# A helical minibinder against a Jatrophihabitans DUF985 protein

The target is a DUF985 domain-containing protein from Jatrophihabitans. The site spans strands, loops and short helical segments, and combines an aromatic patch, exposed backbone and several charged side chains.

Target sequence: MTTLDPRALGMQPHPEGGWYRETWRHEATVETPAGTRPLATCVAFLLEPGQHSAWHRVRSPELWLWQGGGALLLTVGGTADAPVAGAEVRLDVGGQHLVQGEEWQTARPAGAEAVLVACVVSPGFDFADFSLAPA

Starting binder, 71 residues: SKKIKVLIKLLKMFIKNLKELIKELAEAISSGGDEEEIEMIIENIKQTIRWIIGAIKKLIKAIEEELKKQQ

Here is the predicted structure of the unmutated complex.
Amino acid sequence: MTTLDPRALGMQPHPEGGWYRETWRHEATVETPAGTRPLATCVAFLLEPGQHSAWHRVRSPELWLWQGGGALLLTVGGTADAPVAGAEVRLDVGGQHLVQGEEWQTARPAGAEAVLVACVVSPGFDFADFSLAPA
Amino acid sequence: SKKIKVLIKLLKMFIKNLKELIKELAEAISSGGDEEEIEMIIENIKQTIRWIIGAIKKLIKAIEEELKKQQ
């Protein structure tokens, strides 16, 4: 049984909270209004019990795919200048959810287990496209 | 501004992550580490550098916006 230990998984702390490692970066690129981006990127993302993914948004759509551990609660927050908590989605075995570009999002483990997800972003992720909500 | 303070904090986090990755790389090389482990550390370093550059670009833009408000 594999332990969900971020350091053993080669992960680094993420600015939104939790731990991440980029697992795929597409070699081809596409031009976007914000500059050149890979066609897609994927990160492994881990939230330990008590951690959460702070309210954030990304210019590109982001597909969350459950990979292991406990269930995840993902909340979207609209596209205004500040998030307003809206729908909450539960992700567990076989679960996935597409967050639209510029849509605010936040996430936390549903319970006392760590949660591992994959997050695919296309056009691919660049930190220039990433924003945290104030406070 | 609060946006600028947040960006500085995040940039400091990325720089710390980079420093730790460089230490991990040096240790892996000196101990005759597995090629796959070394490649993973190098990819993490490349990714962290990309995010540092992105954070610096966002910080400069935020500072320029703040200076315009003071006109």
């Amino acid at each position: 049984m594999t332990t969900l230990d971020p350091r053993a998984l080669g992960m680094q702390p993420h600015p939104e909270g939790g731990w991440y490692r980029e697992t795929w970066r597409h070699e081809a690129t596409v031009e976007t209004p914000a500059g050149t981006r890979p066609l897609a990127t994927c990160v492994a993302f881990l939230l330990e019990p008590g951690q959460h993914s702070a309210w954030h948004r990304v210019r590109s759509p982001e597909l969350w795919l459950w990979q292991g551990g406990g269930a995840l609660l993902l909340t979207v927050g609209g596209t205004a200048d500040a998030p307003v908590a809206g729908a909450e989605v539960r992700l567990d075995v076989g679960g996935q959810h597409l967050v639209q570009g510029e849509e605010w999002q936040t996430a936390r483990p549903a319970g006392a287990e760590a949660v591992l997800v994959a997050c695919v972003v296309s056009p691919g992720f660049d930190f220039a496209d990433f924003s945290l909500a104030p406070a | 501004s609060k946006k600028i303070k947040v960006l500085i904090k995040l940039l400091k986090m990325f720089i710390k992550n980079l420093k730790e990755l460089i230490k991990e790389l040096a240790e892996a090389i000196s101990s005759g580490g597995d090629e796959e482990e070394i490649e993973m550390i190098i990819e993490n370093i490349k990714q962290t550098i990309r995010w540092i550059i992105g954070a610096i670009k966002k910080l400069i833009k935020a500072i320029e916006e703040e200076l315009k408000k003071q006109q």

The binder presents two helices. Helix 1 runs along target Q12 to P15 and reaches F127 and L132. Helix 2 crosses from target G10, past Y20 to R25, to the region around F127.

Every structure and binding outcome here is predicted by computation, and none is measured. Each variant is compared with its parent, the best design so far, and all replacements are in the binder.

## Helix 2 opposite target Y20 and E22

R50Y replaces a binder arginine that forms a salt bridge with target E22 and lies against the like-charged R25. Predicted affinity falls. The tyrosine instead touches and hydrogen-bonds to target D126, while binder Q47 loses its hydrogen bond to target Y20. Contacts gained elsewhere apparently do not make up for the salt bridge.

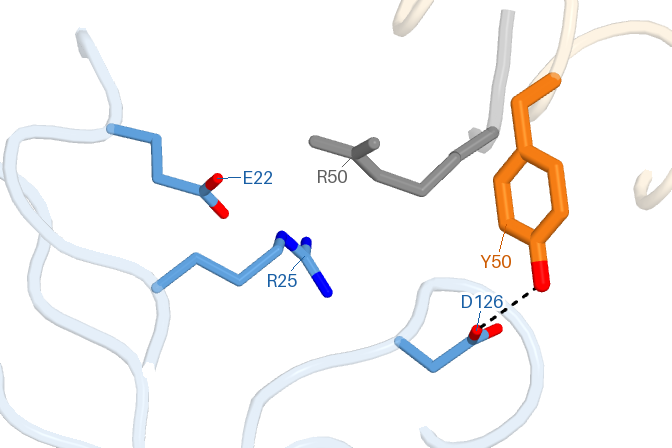
R50Y with target E22, R25 and D126, showing the old side chain in gray, the new one in orange and target residues in blue. In every panel, a dashed line is a polar contact in that particular model; the text counts only contacts that most of the models share.

Q47A shortens a binder glutamine that hydrogen-bonds to target Y20 and rests against both Y20 and E22. Predicted affinity is essentially unchanged, and the parent stays. Alanine only grazes E22, which suggests that the glutamine's contacts bring little net benefit.

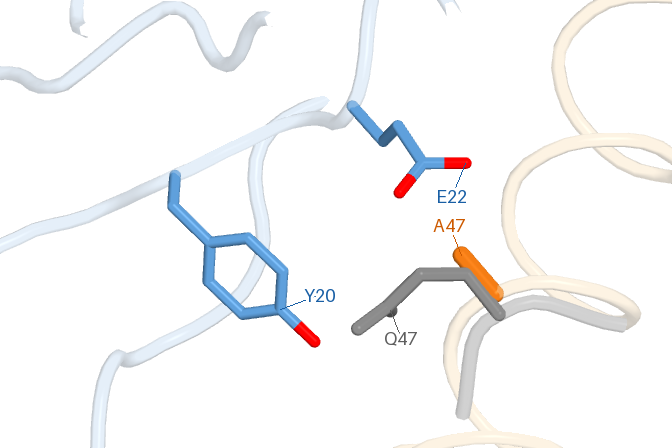
Q47A beside target Y20 and E22.

Q47Y puts an aromatic ring in place of the same glutamine, next to target Y20 and E22. By the model, this variant is less likely to bind. Tyrosine touches both residues but lacks the hydrogen bond to Y20, while binder K58 gains one to the target F127 backbone. Since alanine loses the Y20 bond without penalty, the ring's bulk is the likelier problem.

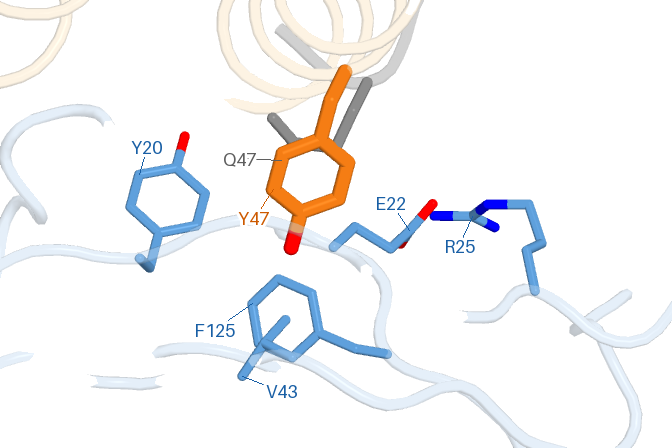
Q47Y among target Y20, E22, R25, V43 and F125.

Q47T exchanges the glutamine, with its bond to target Y20, for a short side chain bearing a hydroxyl. Predicted affinity rises, and T47 is carried forward. Threonine sits against target E22 and hydrogen-bonds to it, although binder W51 loses contact with target P15. A hydroxyl is a good donor to a carboxylate, and a compact side chain probably gives up little freedom in making that bond.

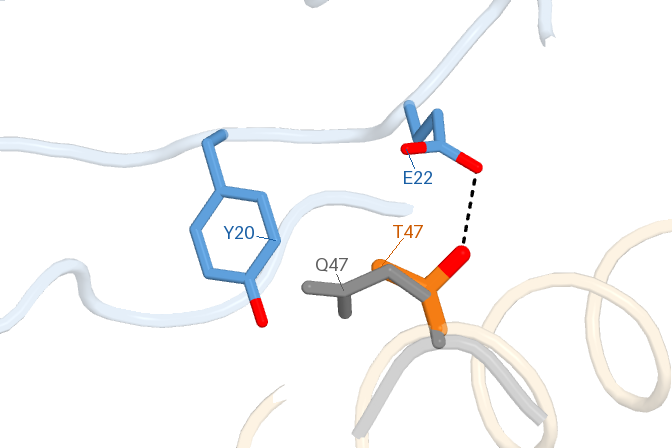
Q47T with target Y20 and E22.

## Helix 1 along target P13 and P15

N17D puts a negative charge where the binder's asparagine hydrogen-bonds to the backbone of target P13. The model rates the variant less likely to bind. Aspartate makes only glancing contact with target Q12 and P13. It has no amide hydrogen to offer a backbone carbonyl, which probably explains the loss.

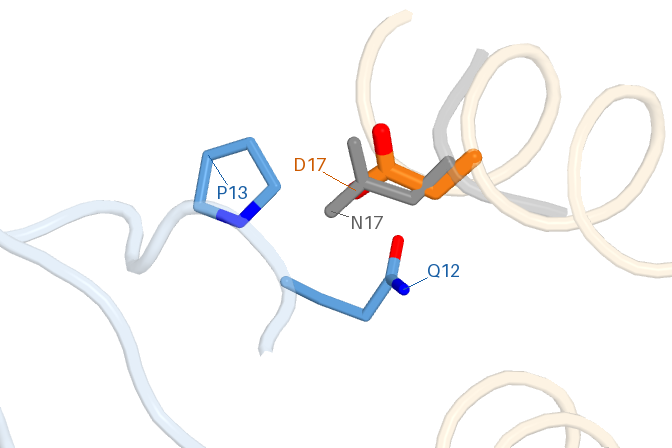
N17D near target Q12 and P13.

F14M swaps a binder phenylalanine lying against target P15 and F127 for a flexible, still nonpolar side chain. This variant is more likely to bind, by the model, and becomes the parent. Methionine keeps both contacts, and binder W51 regains target P15. The slimmer chain may let its neighbors settle more comfortably on the patch.

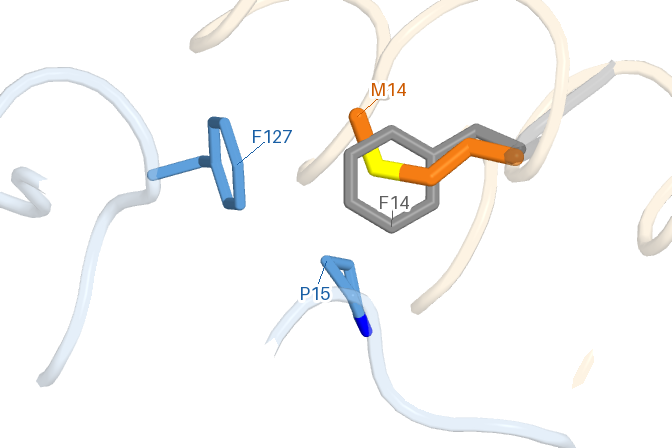
F14M against target P15 and F127.

M14K replaces that methionine, on target P15 and F127, with a charged chain of similar length. Predicted affinity falls sharply. Lysine leaves both partners and hydrogen-bonds to target Y20. Binder M13 also loses target P13 and H14, and binder N17 loses its backbone bond. A charge in this nonpolar spot seems to unsettle the neighboring part of helix 1.

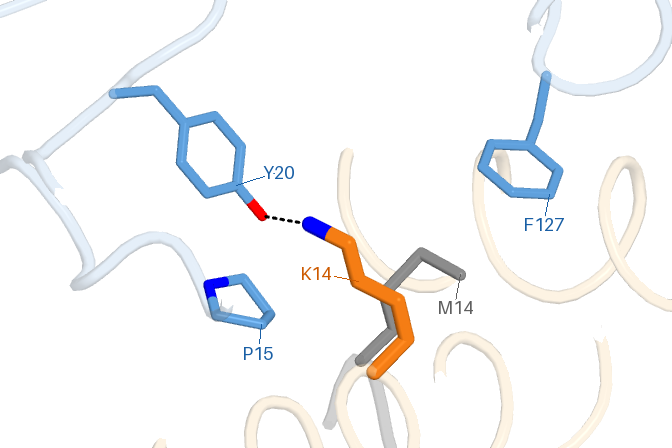
M14K with target P15, Y20 and F127.

## Helix 2 from target G10 to F127

N44D alters a binder asparagine that hydrogen-bonds to the target G10 backbone and leans on R21. Predicted affinity falls. Aspartate forms a salt bridge with R21, but the backbone bond disappears and binder M40 loses both G10 and R21. The neutral amide likely seats this end of the helix better than the charge pair does.

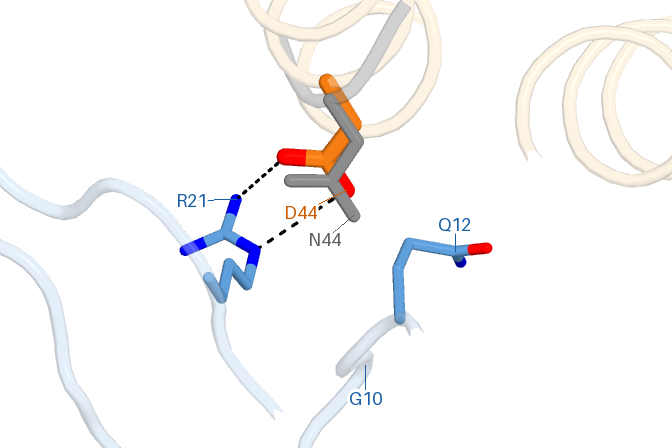
N44D near target G10, Q12 and R21.

T47Y places tyrosine where the parent's threonine touches and hydrogen-bonds to target E22. By the model, the variant is much less likely to bind. The ring contacts target Y20 and E22 without that bond, and binder W51 trades target Y20 for F130. The penalty plausibly combines a lost polar contact with crowding of the tryptophan one turn away.

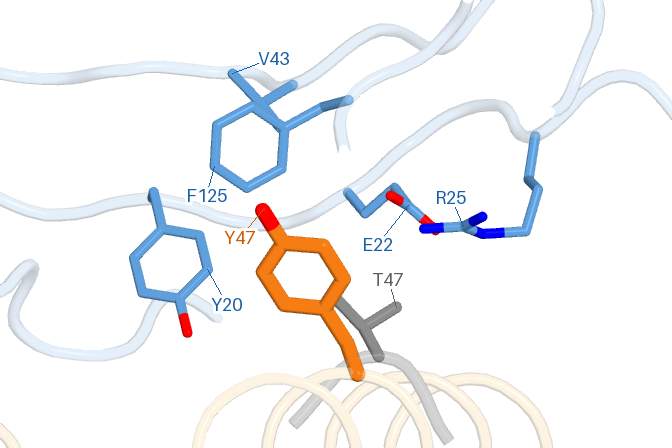
T47Y among target Y20, E22, R25, V43 and F125.

T47W substitutes a still larger ring for the threonine bonded to target E22. Predicted affinity falls steeply. Tryptophan lies against target Y20 and E22 with no hydrogen bond, and binder L21 parts from target Q12. Together with the tyrosine variants, this suggests that a small donor suits the position better than added surface does.

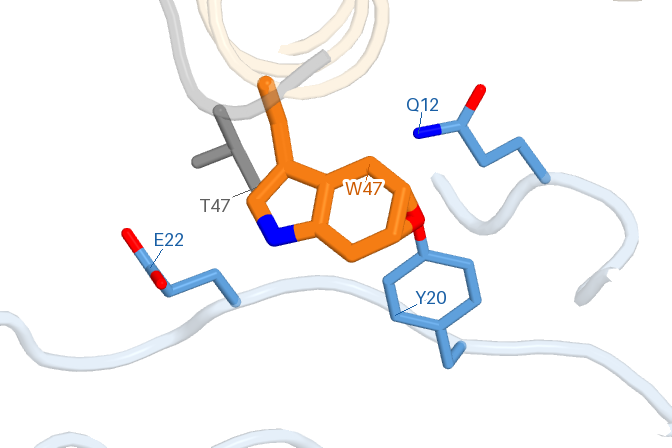
T47W with target Q12, Y20 and E22.

G54W adds a large side chain at a binder glycine that only brushes target D126, F127 and A128. The model makes binding far less likely. Tryptophan contacts target F127, F130 and L132 and hydrogen-bonds to the backbone of the first two. However, binder L10 loses target L132, and binder M13 loses target H14 and P15. Despite other gains, including a bond from binder N17 to target Q12, the ring appears to wedge part of helix 1 out of place.

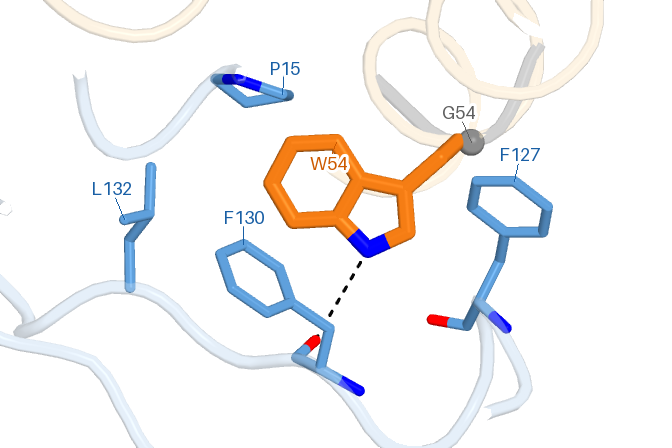
G54W with target P15, F127, F130 and L132, the old binder laid onto the new pose.

R50K keeps the positive charge of the binder arginine that pairs with target E22 and rests on R25. Predicted affinity falls. Lysine remains against the like-charged R25 but makes no salt bridge, and binder L21 loses target Q12. As with tyrosine here, the missing E22 pairing is the likely cause, and arginine's longer reach may be needed to make it.

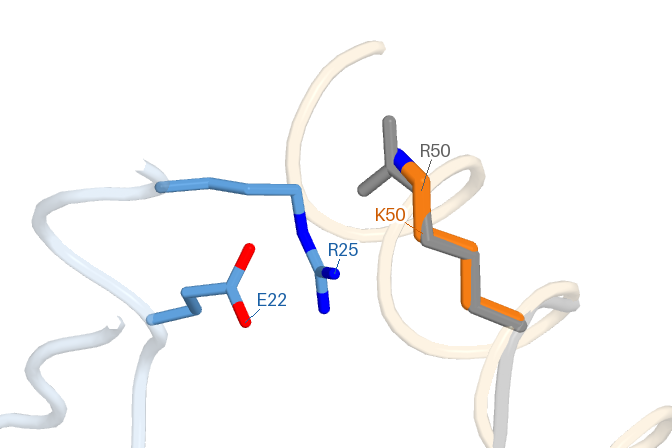
R50K beside target E22 and R25.

## Around target P13 and F127

N17I puts a branched, nonpolar side chain in place of the binder asparagine bonded to the target P13 backbone. There is a large fall in predicted affinity. Isoleucine touches target Q12 and P13, but its side chain cannot hydrogen-bond, and binder M13 loses target H14. Like the aspartate variant, this points to a need for a donor.

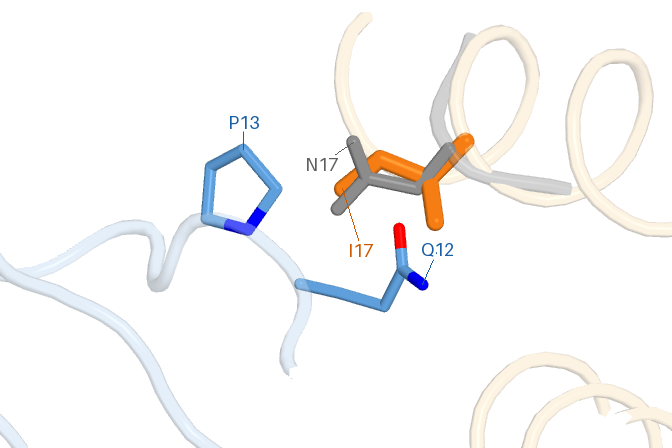
N17I near target Q12 and P13.

A55I enlarges a binder alanine that sits against target F127. The variant is less likely to bind, by the model. Isoleucine still touches F127, but binder M14 no longer does. The extra bulk may keep the methionine from sharing the ring.

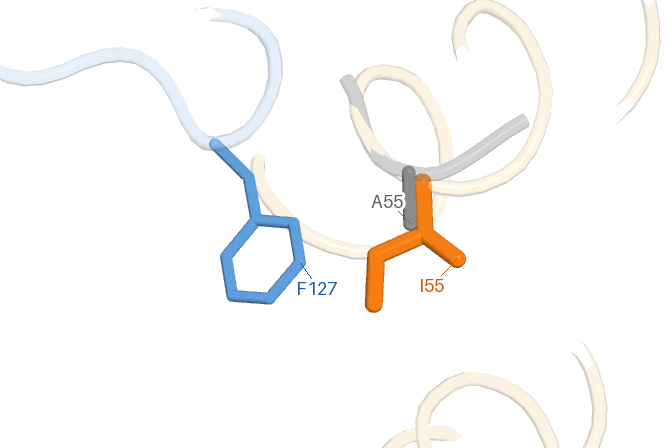
A55I against target F127.

L10I moves the branch point of a binder leucine that contacts target P15, F127 and L132. Predicted affinity rises, and I10 joins the parent. Isoleucine keeps the same partners, while binder M14 and W51 both lose target P15. The contacts do not explain the gain.

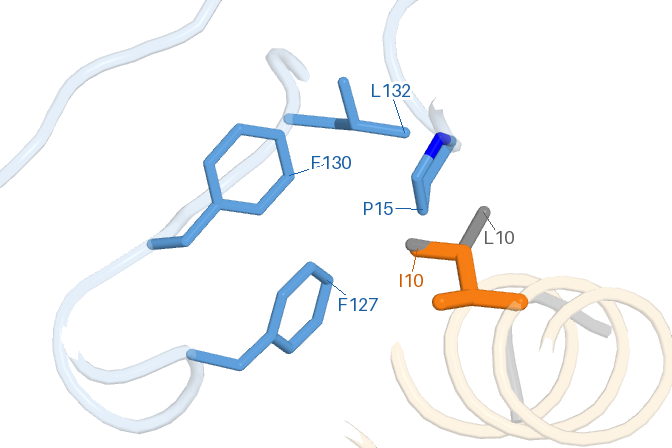
L10I with target P15, F127, F130 and L132.

N17D, now on the parent carrying I10 and M14, again replaces the amide bonded to the target P13 backbone. Predicted affinity falls. As before, aspartate scarcely reaches target Q12 and P13, so the preference for a donor seems to survive the changes elsewhere on helix 1.

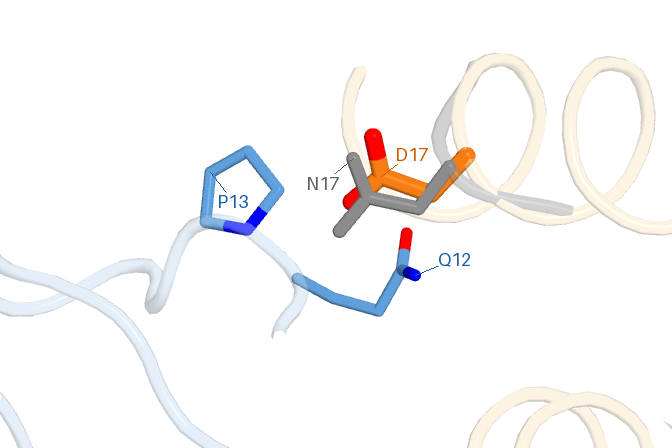
N17D beside target Q12 and P13.

## The whole interface

The best design is L10I/F14M/Q47T. By the model, it is far more likely to bind than the starting design, and its interface is predicted with confidence.

Final binder: SKKIKVLIKILKMMIKNLKELIKELAEAISSGGDEEEIEMIIENIKTTIRWIIGAIKKLIKAIEEELKKQQ

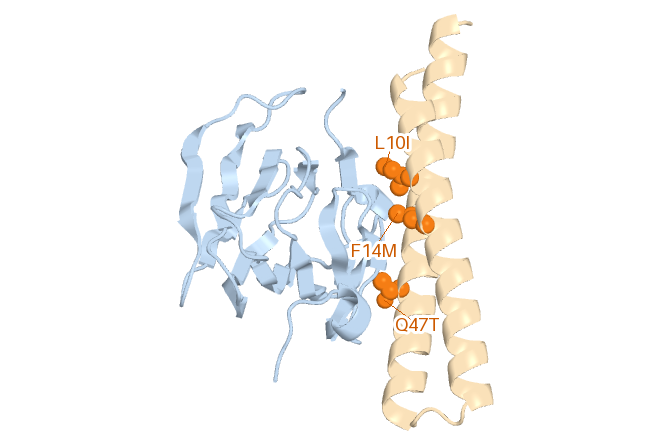
The final complex, with the target in pale blue, the binder in pale orange and the side chains that differ from the start as orange spheres.

The predictions favor a closely fitted nonpolar cluster around target P15 and F127. The binder supplies isoleucine at 10, methionine at 14 and small residues at 54 and 55. Binder M13 covers target P13 to P15, binder W51 contacts target H14, Y20, F125 and F127, and binder K58 hydrogen-bonds to target S131 and the F130 backbone. These three are never varied, so their value is inferred from contacts alone.

Beside that cluster, the model prefers specific polar partners. Binder asparagines at 17 and 44 bond to the target backbone at P13 and G10. Target E22 takes a hydrogen bond from a threonine at binder position 47 and a salt bridge from an arginine at 50, where lysine is no substitute.

On the binder, the predictions disfavor lysine at 14, loss of the amide at 17 or 44, aromatic rings at 47 or 50, and added bulk at 54 or 55. New contacts tend not to raise predicted affinity when they come at the cost of the backbone hydrogen bonds or the pairing with target E22.